Sequential redesign of a minibinder against a DUF1805 domain-containing protein

The target was a DUF1805 domain-containing protein from Anaeramoeba flamelloides; the sequence modelled may be one domain of it. The binder was an 89-residue helical minibinder. All structures here are computed models, and every verdict on binding comes from a predicted interface score, not from a measurement.

Target sequence: MSIKKYVYEKIDLKLPLLIIKAKNGLLGCGYLNIETFNKTGESCAIVSGVSTHESMFEALVKFVSKAAQEKGVEKGMTGLEALELMNL

Starting design: PDVEEFAEEFVKALEARDYEAMKRLLKRVKRQFSGNPEEYPEFLRKVLERLKNNPEVREIFKEEGMSEKNPDREFVRIFFRLLRKVMNQ

The site on the target combines its N-terminal strand region (Met1 to Lys5), a helix bearing Glu54, Phe57 and Glu58, and a C-terminal stretch from Glu70 to Leu88. It is greasy in places, with Ile3, Phe57, Leu80, Leu85 and Leu88, but ringed by acids, notably Glu74, Glu81 and Glu84. The starting design met it mainly with its third and fifth helices. Each design below was built on the best design so far.

The first design carried L48A/V76Y. On the binder's third helix, Leu48 had only grazed target Glu84; on the fifth, Val76 had packed against target Leu85 and Leu88. The pair came out behind in the prediction, and the starting design was kept. Ala48 made no steady contact, while Tyr76 held Leu88 but exchanged Leu85 for Ile3. The smaller side chain at 48 probably gave up some contact surface, though the two mutations were not separated.

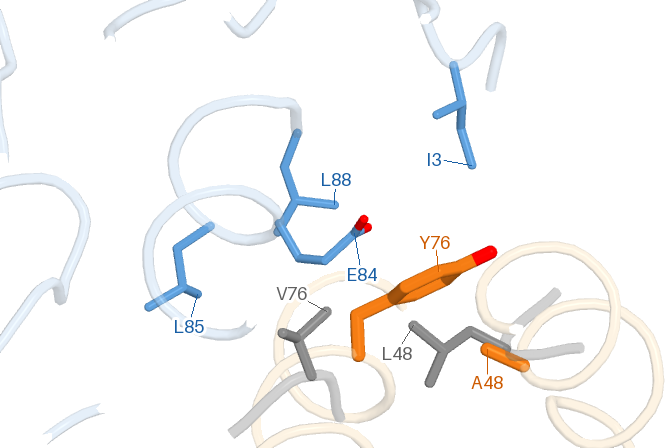
Close-up of V76Y and L48A near target Ile3, Glu84, Leu85 and Leu88, with the old side chains gray, the new ones orange and the target's residues blue. Here and below, any dashes link polar atoms that lie close in one sampled model; the text counts only contacts that most of the models share.

The next design combined E42Y, on the third helix, with F80D, on the fifth. Glu42 had formed a salt bridge with target Lys5, and Phe80 had packed against target Leu80, Glu81 and Glu84. This design scored far below the starting one, which stayed in place. The model gave no reliable placement on the target, so no new contacts can be read. Asp80 would have put a negative charge beside two glutamates, a plausible source of repulsion, and Tyr42 could not have kept the salt bridge.

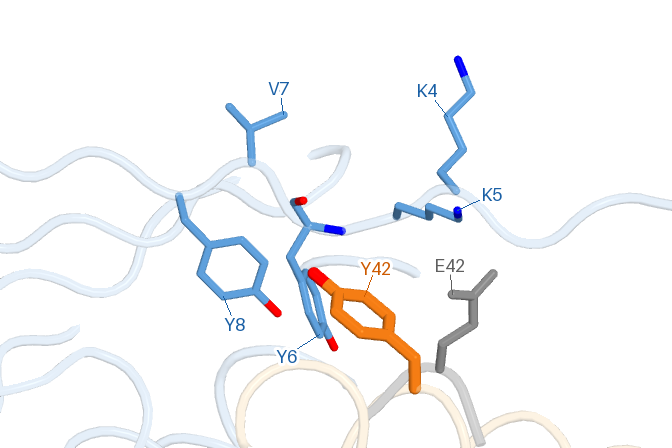
E42Y, with the variant laid onto the earlier design's pose, near target Lys4, Lys5, Tyr6, Val7 and Tyr8.

P37R/R84L followed. Pro37, in the loop before the third helix, had rested against target Glu54, and Arg84, on the fifth helix, had formed a salt bridge with target Glu81. The modelled interface deteriorated badly, and the starting design was again retained. With no dependable pose, the new side chains cannot be assigned contacts. Leucine at 84 has no charge to offer Glu81, which may have contributed; the effect of Arg37 is unclear.

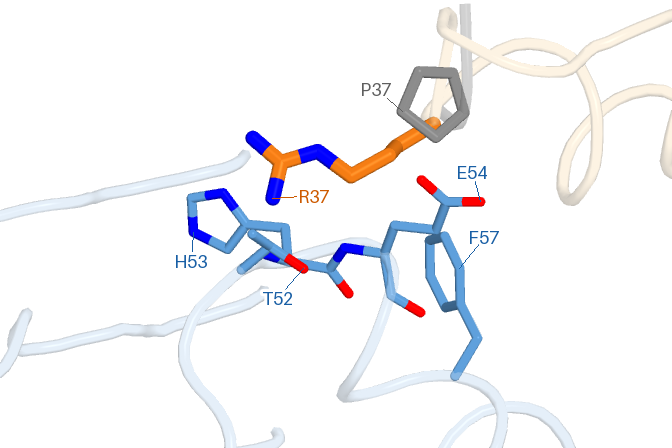
P37R, with the variant laid onto the earlier design's pose, near target Thr52, His53, Glu54 and Phe57.

In K30A/E38D, both mutations replaced charged residues. Lys30, on the second helix, had paired with target Glu58; Glu38, at the start of the third, had packed on target Tyr8 and hydrogen-bonded to it through its own backbone. The change was computed to be unfavorable, and the best design so far did not move. Ala30 touched nothing steadily, and Asp38 now lay against target Glu54. Two negative charges in proximity would be expected to repel.

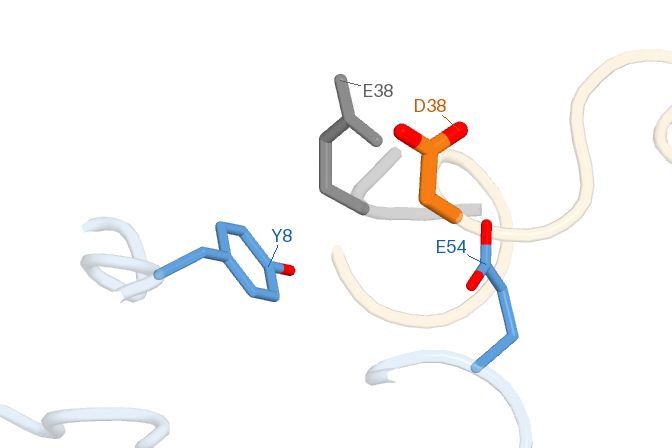
Close-up of E38D near target Tyr8 and Glu54.

R45L/F80L exchanged two contact residues for leucine. Arg45, on the third helix, had packed on target Ile3, Tyr6 and Glu84, with its side chain hydrogen-bonded to the backbone of Lys4. Phe80 had covered target Leu80, Glu81 and Glu84. The prediction fell far below that for the starting design, which was kept. No trustworthy arrangement emerged. Leucine lacks the aromatic ring of Phe80 and the charge of Arg45, but the pair does not show which loss mattered.

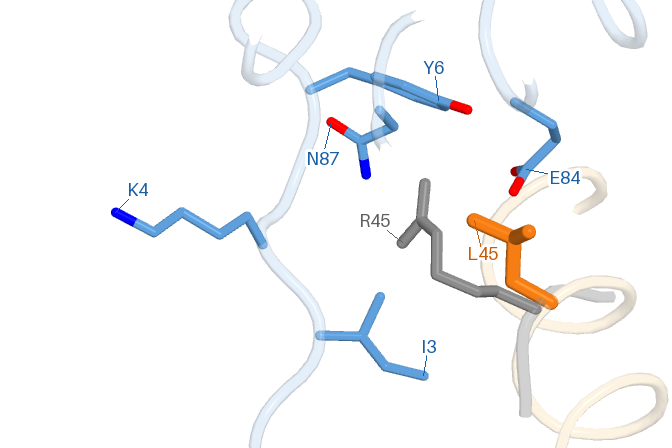
R45L, with the variant laid onto the earlier design's pose, near target Ile3, Lys4, Tyr6, Glu84 and Asn87.

P37A/D72E returned to the loop at Pro37, still in contact with target Glu54, and added a mutation at Asp72, on the fifth helix, which had lightly brushed target Leu88. This design came out ahead in the prediction and became the best design so far, carrying both mutations forward. Ala37 still packed on Glu54, and Glu72 still only brushed Leu88; elsewhere, binder Lys46 gained contact with target Ile3. These small changes do not clearly explain the gain.

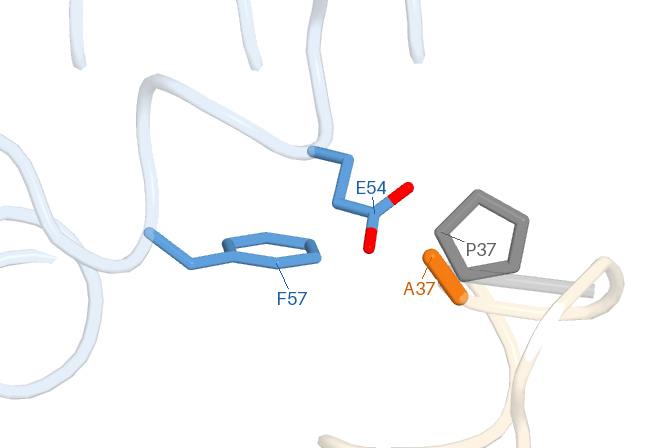
Close-up of P37A near target Glu54 and Phe57.

L25V/E49A changed two residues that, in that design, had no steady contact with the target: Leu25 on the second helix and Glu49 on the third. The modelled interface improved again, and both mutations were carried forward. Neither new side chain touched the target steadily. Around them, the backbones of Gly35 and Ala37 gained hydrogen bonds to target Glu54 and Tyr8, while Arg45 lost its bond to the Lys4 backbone. The contacts at the mutated positions offer no direct reason.

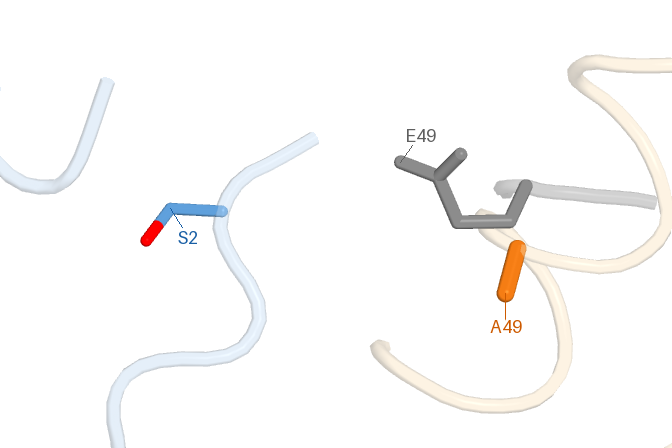
Close-up of E49A near target Ser2.

Y40K/R84Y altered Tyr40, on the third helix, which had packed on target Leu80, and Arg84, still in its salt bridge with target Glu81. The prediction dropped by a large margin, leaving the previous design as the best. The pose could not be trusted. Lysine would be a poor match for greasy Leu80, and tyrosine cannot replace arginine's charge opposite Glu81; either could have contributed.

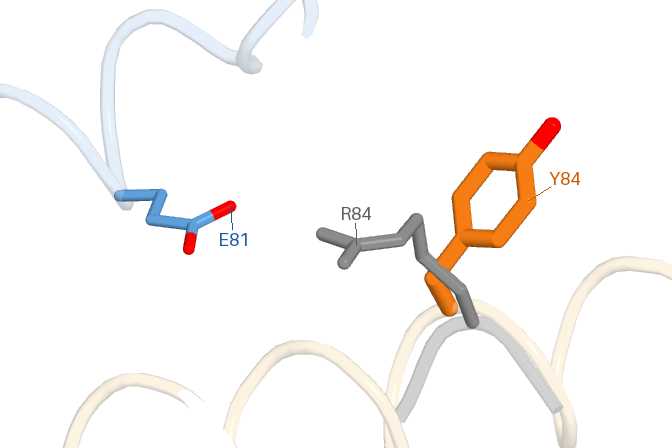
R84Y, with the variant laid onto the earlier design's pose, near target Glu81.

R45L/E72A revisited two positions. Arg45 now packed only on target Ile3, and Glu72 on target Leu88. The design scored above its predecessor and became the best design so far, so Leu45 and Ala72 were carried forward. Leu45 reached target Ile3, Lys5, Leu80 and Glu84, Ala72 kept Leu88, and binder Glu38 gained contacts with Met1 and hydrogen bonds to Ser2. Leucine's greasy side chain probably suits Ile3 and Leu80, although E72A came with it. The salt bridge between binder Lys30 and target Glu58 was lost without preventing the gain.

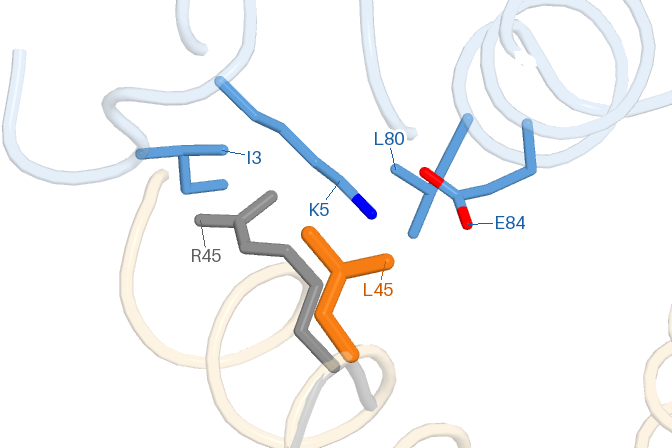
R45L, with the old binder laid onto the new pose, near target Ile3, Lys5, Leu80 and Glu84.

R73Q/R77L removed two positive charges from the fifth helix. The Arg73 side chain had hydrogen-bonded to the backbone of target Glu70 and packed on Lys71 and Leu85. Arg77 had formed salt bridges with Glu74 and Glu81, bonded to the backbone of Gly72, and packed on Met77 and Leu85. The prediction was essentially unchanged, and the existing design was kept. Gln73 bonded to the backbone of Lys71, while Leu77 retained only Leu85. Polar and greasy contacts may partly have offset the lost charges.

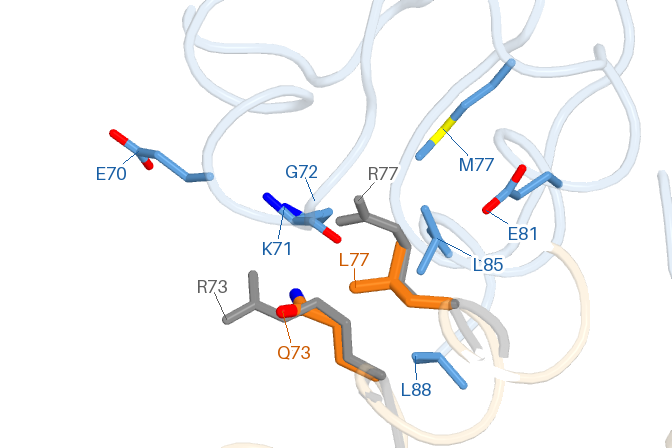
Close-up of R73Q and R77L near target Glu70, Lys71, Gly72, Met77, Glu81, Leu85 and Leu88.

K46Y/P71F placed aromatic residues at two positions without steady target contacts, Lys46 on the third helix and Pro71 on the fifth. The outcome was far worse in the prediction, and neither mutation was kept. Tyr46 and Phe71 did not touch the target steadily either, but the binder shifted, and Glu38 lost its contacts with Ser2 and its hydrogen bond to the Ile3 backbone. Why the shift occurred is not evident from the contacts.

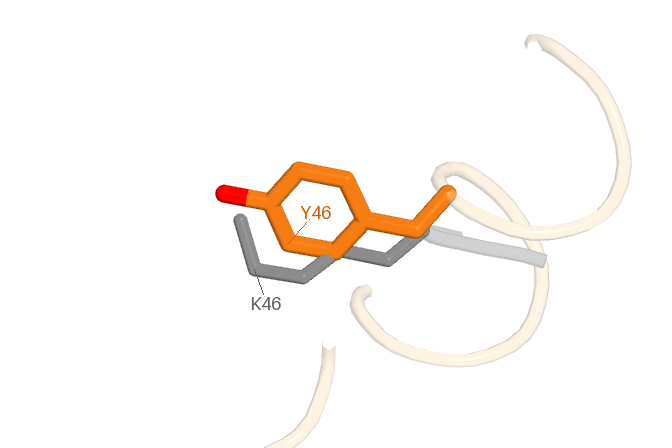
K46Y, with the old binder laid onto the new pose and no target residue close enough to be drawn.

E38Y/F80N changed a now well-connected residue. Glu38 packed on target Met1, Ser2, Ile3 and Glu54, and its side chain hydrogen-bonded to Ser2 and to the backbones of Ser2 and Ile3, despite the like charge of nearby Glu54. Phe80 packed on Leu80 and Glu81. The modelled interface deteriorated severely, so both original residues stayed. No dependable pose was obtained. Asparagine is smaller and more polar than phenylalanine, a likely mismatch for Leu80, but Tyr38 may also have cost hydrogen bonds.

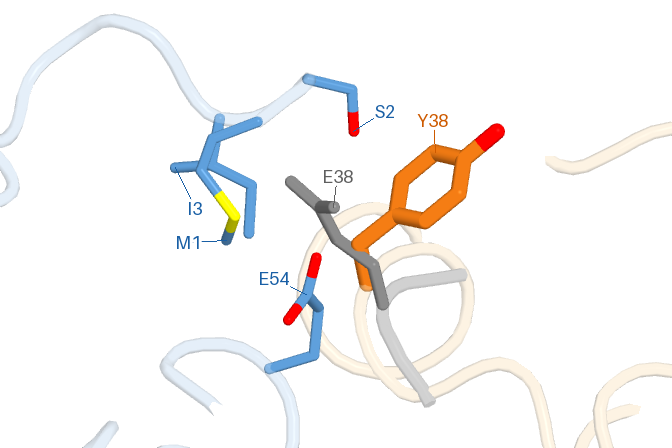
E38Y, with the variant laid onto the earlier design's pose, near target Met1, Ser2, Ile3 and Glu54.

L48R/V76L tested Leu48, now packed on target Glu84, and Val76, which held target Leu85 and Leu88. Together they were computed to be strongly unfavorable, and the best design so far remained unchanged. The interface could not be modelled with confidence. Arg48 might have been expected to attract Glu84, so simple charge matching does not account for the result.

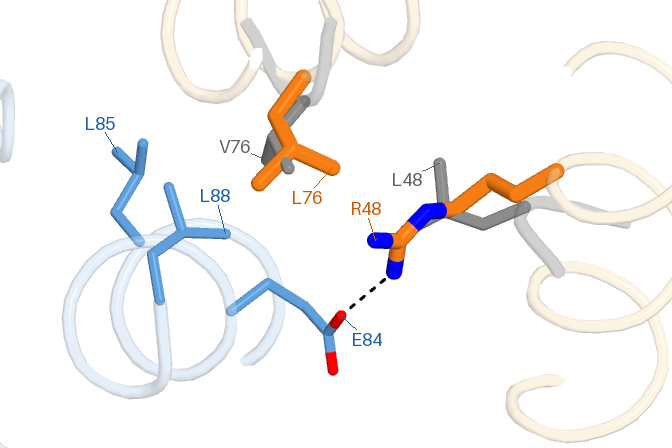
Close-up of V76L and L48R near target Glu84, Leu85 and Leu88.

P41Y/F80T paired Pro41, which packed on target Phe57 from the third helix, with Phe80, still against Leu80 and Glu81. This design landed far behind, and the best design so far kept its proline and phenylalanine. No firm pose was available to compare. Threonine offers much less greasy surface to Leu80 than phenylalanine, a possible reason, though the bulk of Tyr41 may also have mattered.

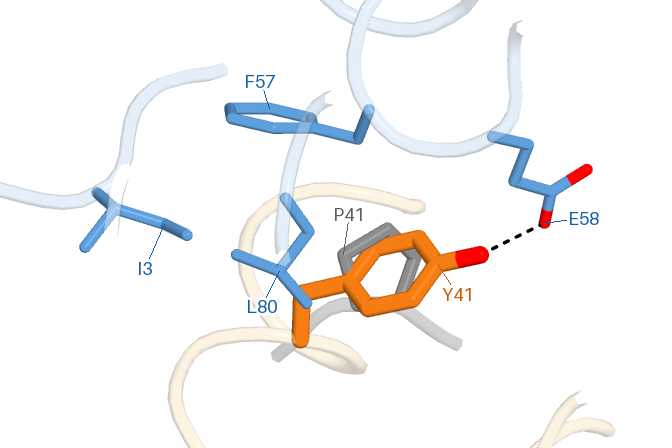
Close-up of P41Y near target Ile3, Phe57, Glu58 and Leu80.

P41L/R77M changed Pro41 again, along with Arg77 and its salt bridges to target Glu74 and Glu81. The prediction was far poorer, and neither mutation was carried forward. Leu41 packed on Lys5, Tyr6 and Phe57, but the binder sat differently, with Met77 merely skimming Leu60, Gly76, Thr78 and Glu81. Methionine is uncharged, so losing the salt bridges is a reasonable partial explanation.

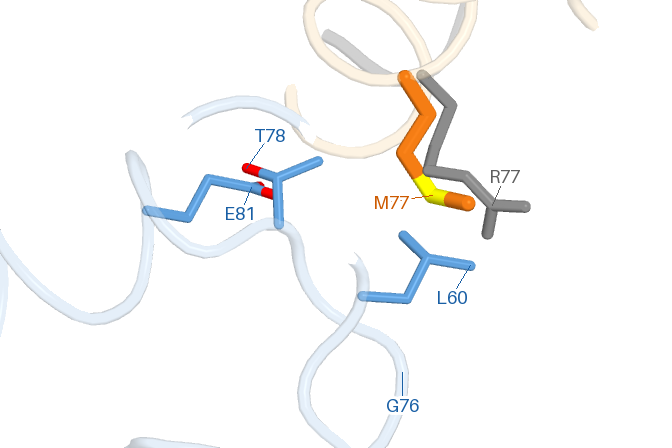
R77M, with the old binder laid onto the new pose, near target Leu60, Gly76, Thr78 and Glu81.

Y40K/F80Y changed Tyr40, which now packed on target Glu58, and Phe80, in contact with Leu80 and Glu81. Its score was far below that of the best design so far, which was retained. Lys40 did form a salt bridge with Glu58, but Tyr80 kept only Glu81, and contacts of Glu38 with Ile3 disappeared. The added hydroxyl probably made residue 80 less suited to Leu80; the new salt bridge did not compensate.

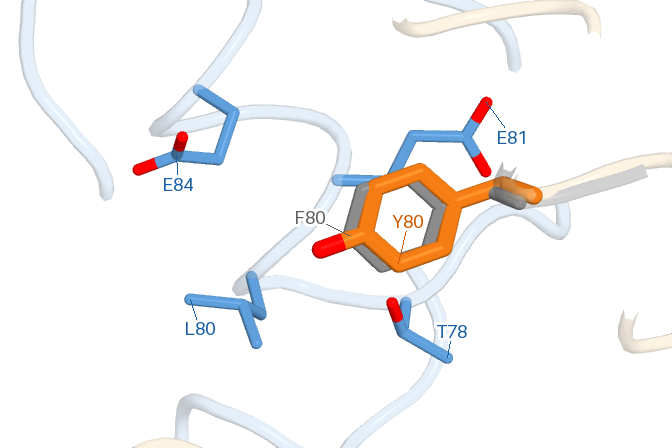
Close-up of F80Y near target Thr78, Leu80, Glu81 and Glu84.

L45F/R77S altered Leu45, packed on target Ile3, Lys5, Leu80 and Glu84, and Arg77, with its salt bridges and its bond to the Gly72 backbone. The modelled interface was much weaker, and both mutations were dropped. Phe45 kept Ile3 and Lys5 but lost Leu80 and Glu84, Ser77 only grazed Glu81 and Leu85, and Glu38 lost its hydrogen bonds. Serine is too short and uncharged to replace arginine here, which may explain part of the drop.

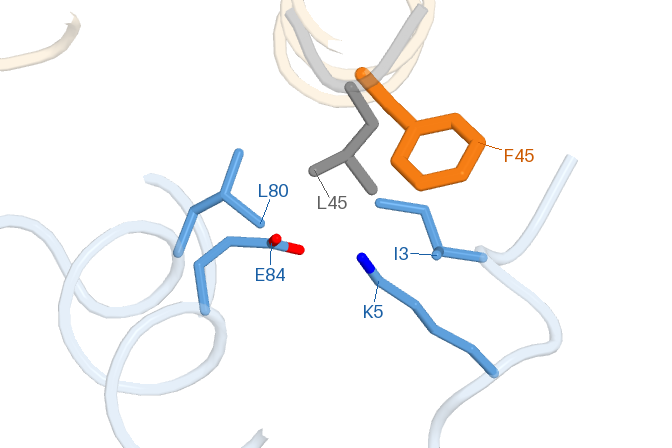
Close-up of L45F near target Ile3, Lys5, Leu80 and Glu84.

R73G/R84G stripped two side chains from the fifth helix: Arg73, bonded to the Glu70 backbone and packed on Lys71 and Leu85, and Arg84, paired with Glu81. The result was plainly, though not drastically, behind in the prediction, and the arginines stayed. Gly73 barely met Leu85 and Leu88, and Gly84 met nothing steadily. Glycine has no side chain with which to replace either set of contacts.

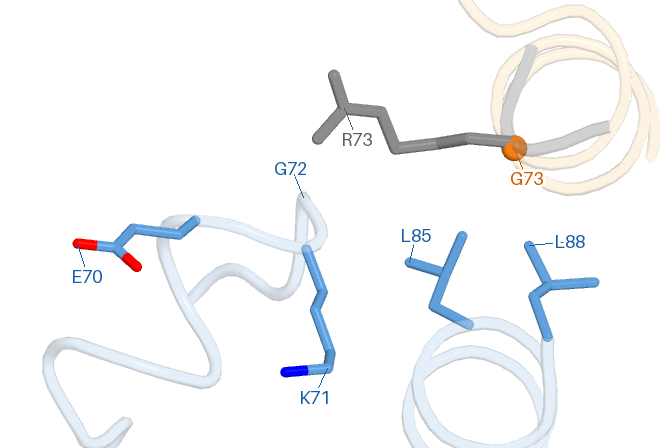
Close-up of R73G near target Glu70, Lys71, Gly72, Leu85 and Leu88.

The overall best was therefore the design carrying L25V/P37A/R45L/E49A/D72A, predicted to be far better than the starting design.

Final design: PDVEEFAEEFVKALEARDYEAMKRVLKRVKRQFSGNAEEYPEFLLKVLARLKNNPEVREIFKEEGMSEKNPAREFVRIFFRLLRKVMNQ

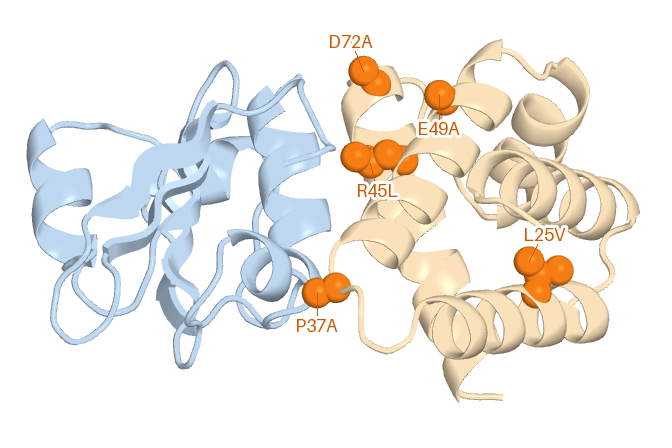
The whole final complex, with the target pale blue, the binder pale orange and the side chains that differ from the start shown as orange spheres.

Taken together, the predictions favor a binder that sets greasy side chains against the target's greasy patch and positive ones against its acids. Phenylalanine at 80, against Leu80 and Glu81, is the most consistent preference: Asp, Leu, Asn, Thr and Tyr all came out far behind, though always with a second mutation. Leucine at 45 suits Ile3 and Leu80 in the final setting, but it failed earlier alongside F80L. Leucine at 48 and valine at 76 are favored over the alternatives tried, which were tested only as pairs. At 41, proline against Phe57 outperformed Tyr and Leu, again in pairs.

Arginine at 84 faces Glu81, and all its uncharged replacements fell behind in combination. Arginine at 77 can pair with Glu74 and Glu81, but leucine was tolerated alongside R73Q, so charge there is helpful, not clearly essential. Position 73 accepted glutamine in that same pair, whereas glycine there, combined with R84G, fell behind. Glutamate at 38 is favored for its hydrogen bonds near Ser2 and Ile3; shorter aspartate and aromatic tyrosine both accompanied losses. Small alanines at 37 and 72 fit the best design.

What to avoid, on these predictions, is a polar or acidic residue at 80, lysine at 40 even where it can pair with Glu58, and large aromatics at 46 and 71, which coincided with a shifted pose. Because mutations were made in pairs, most of these preferences remain provisional until each is tested alone.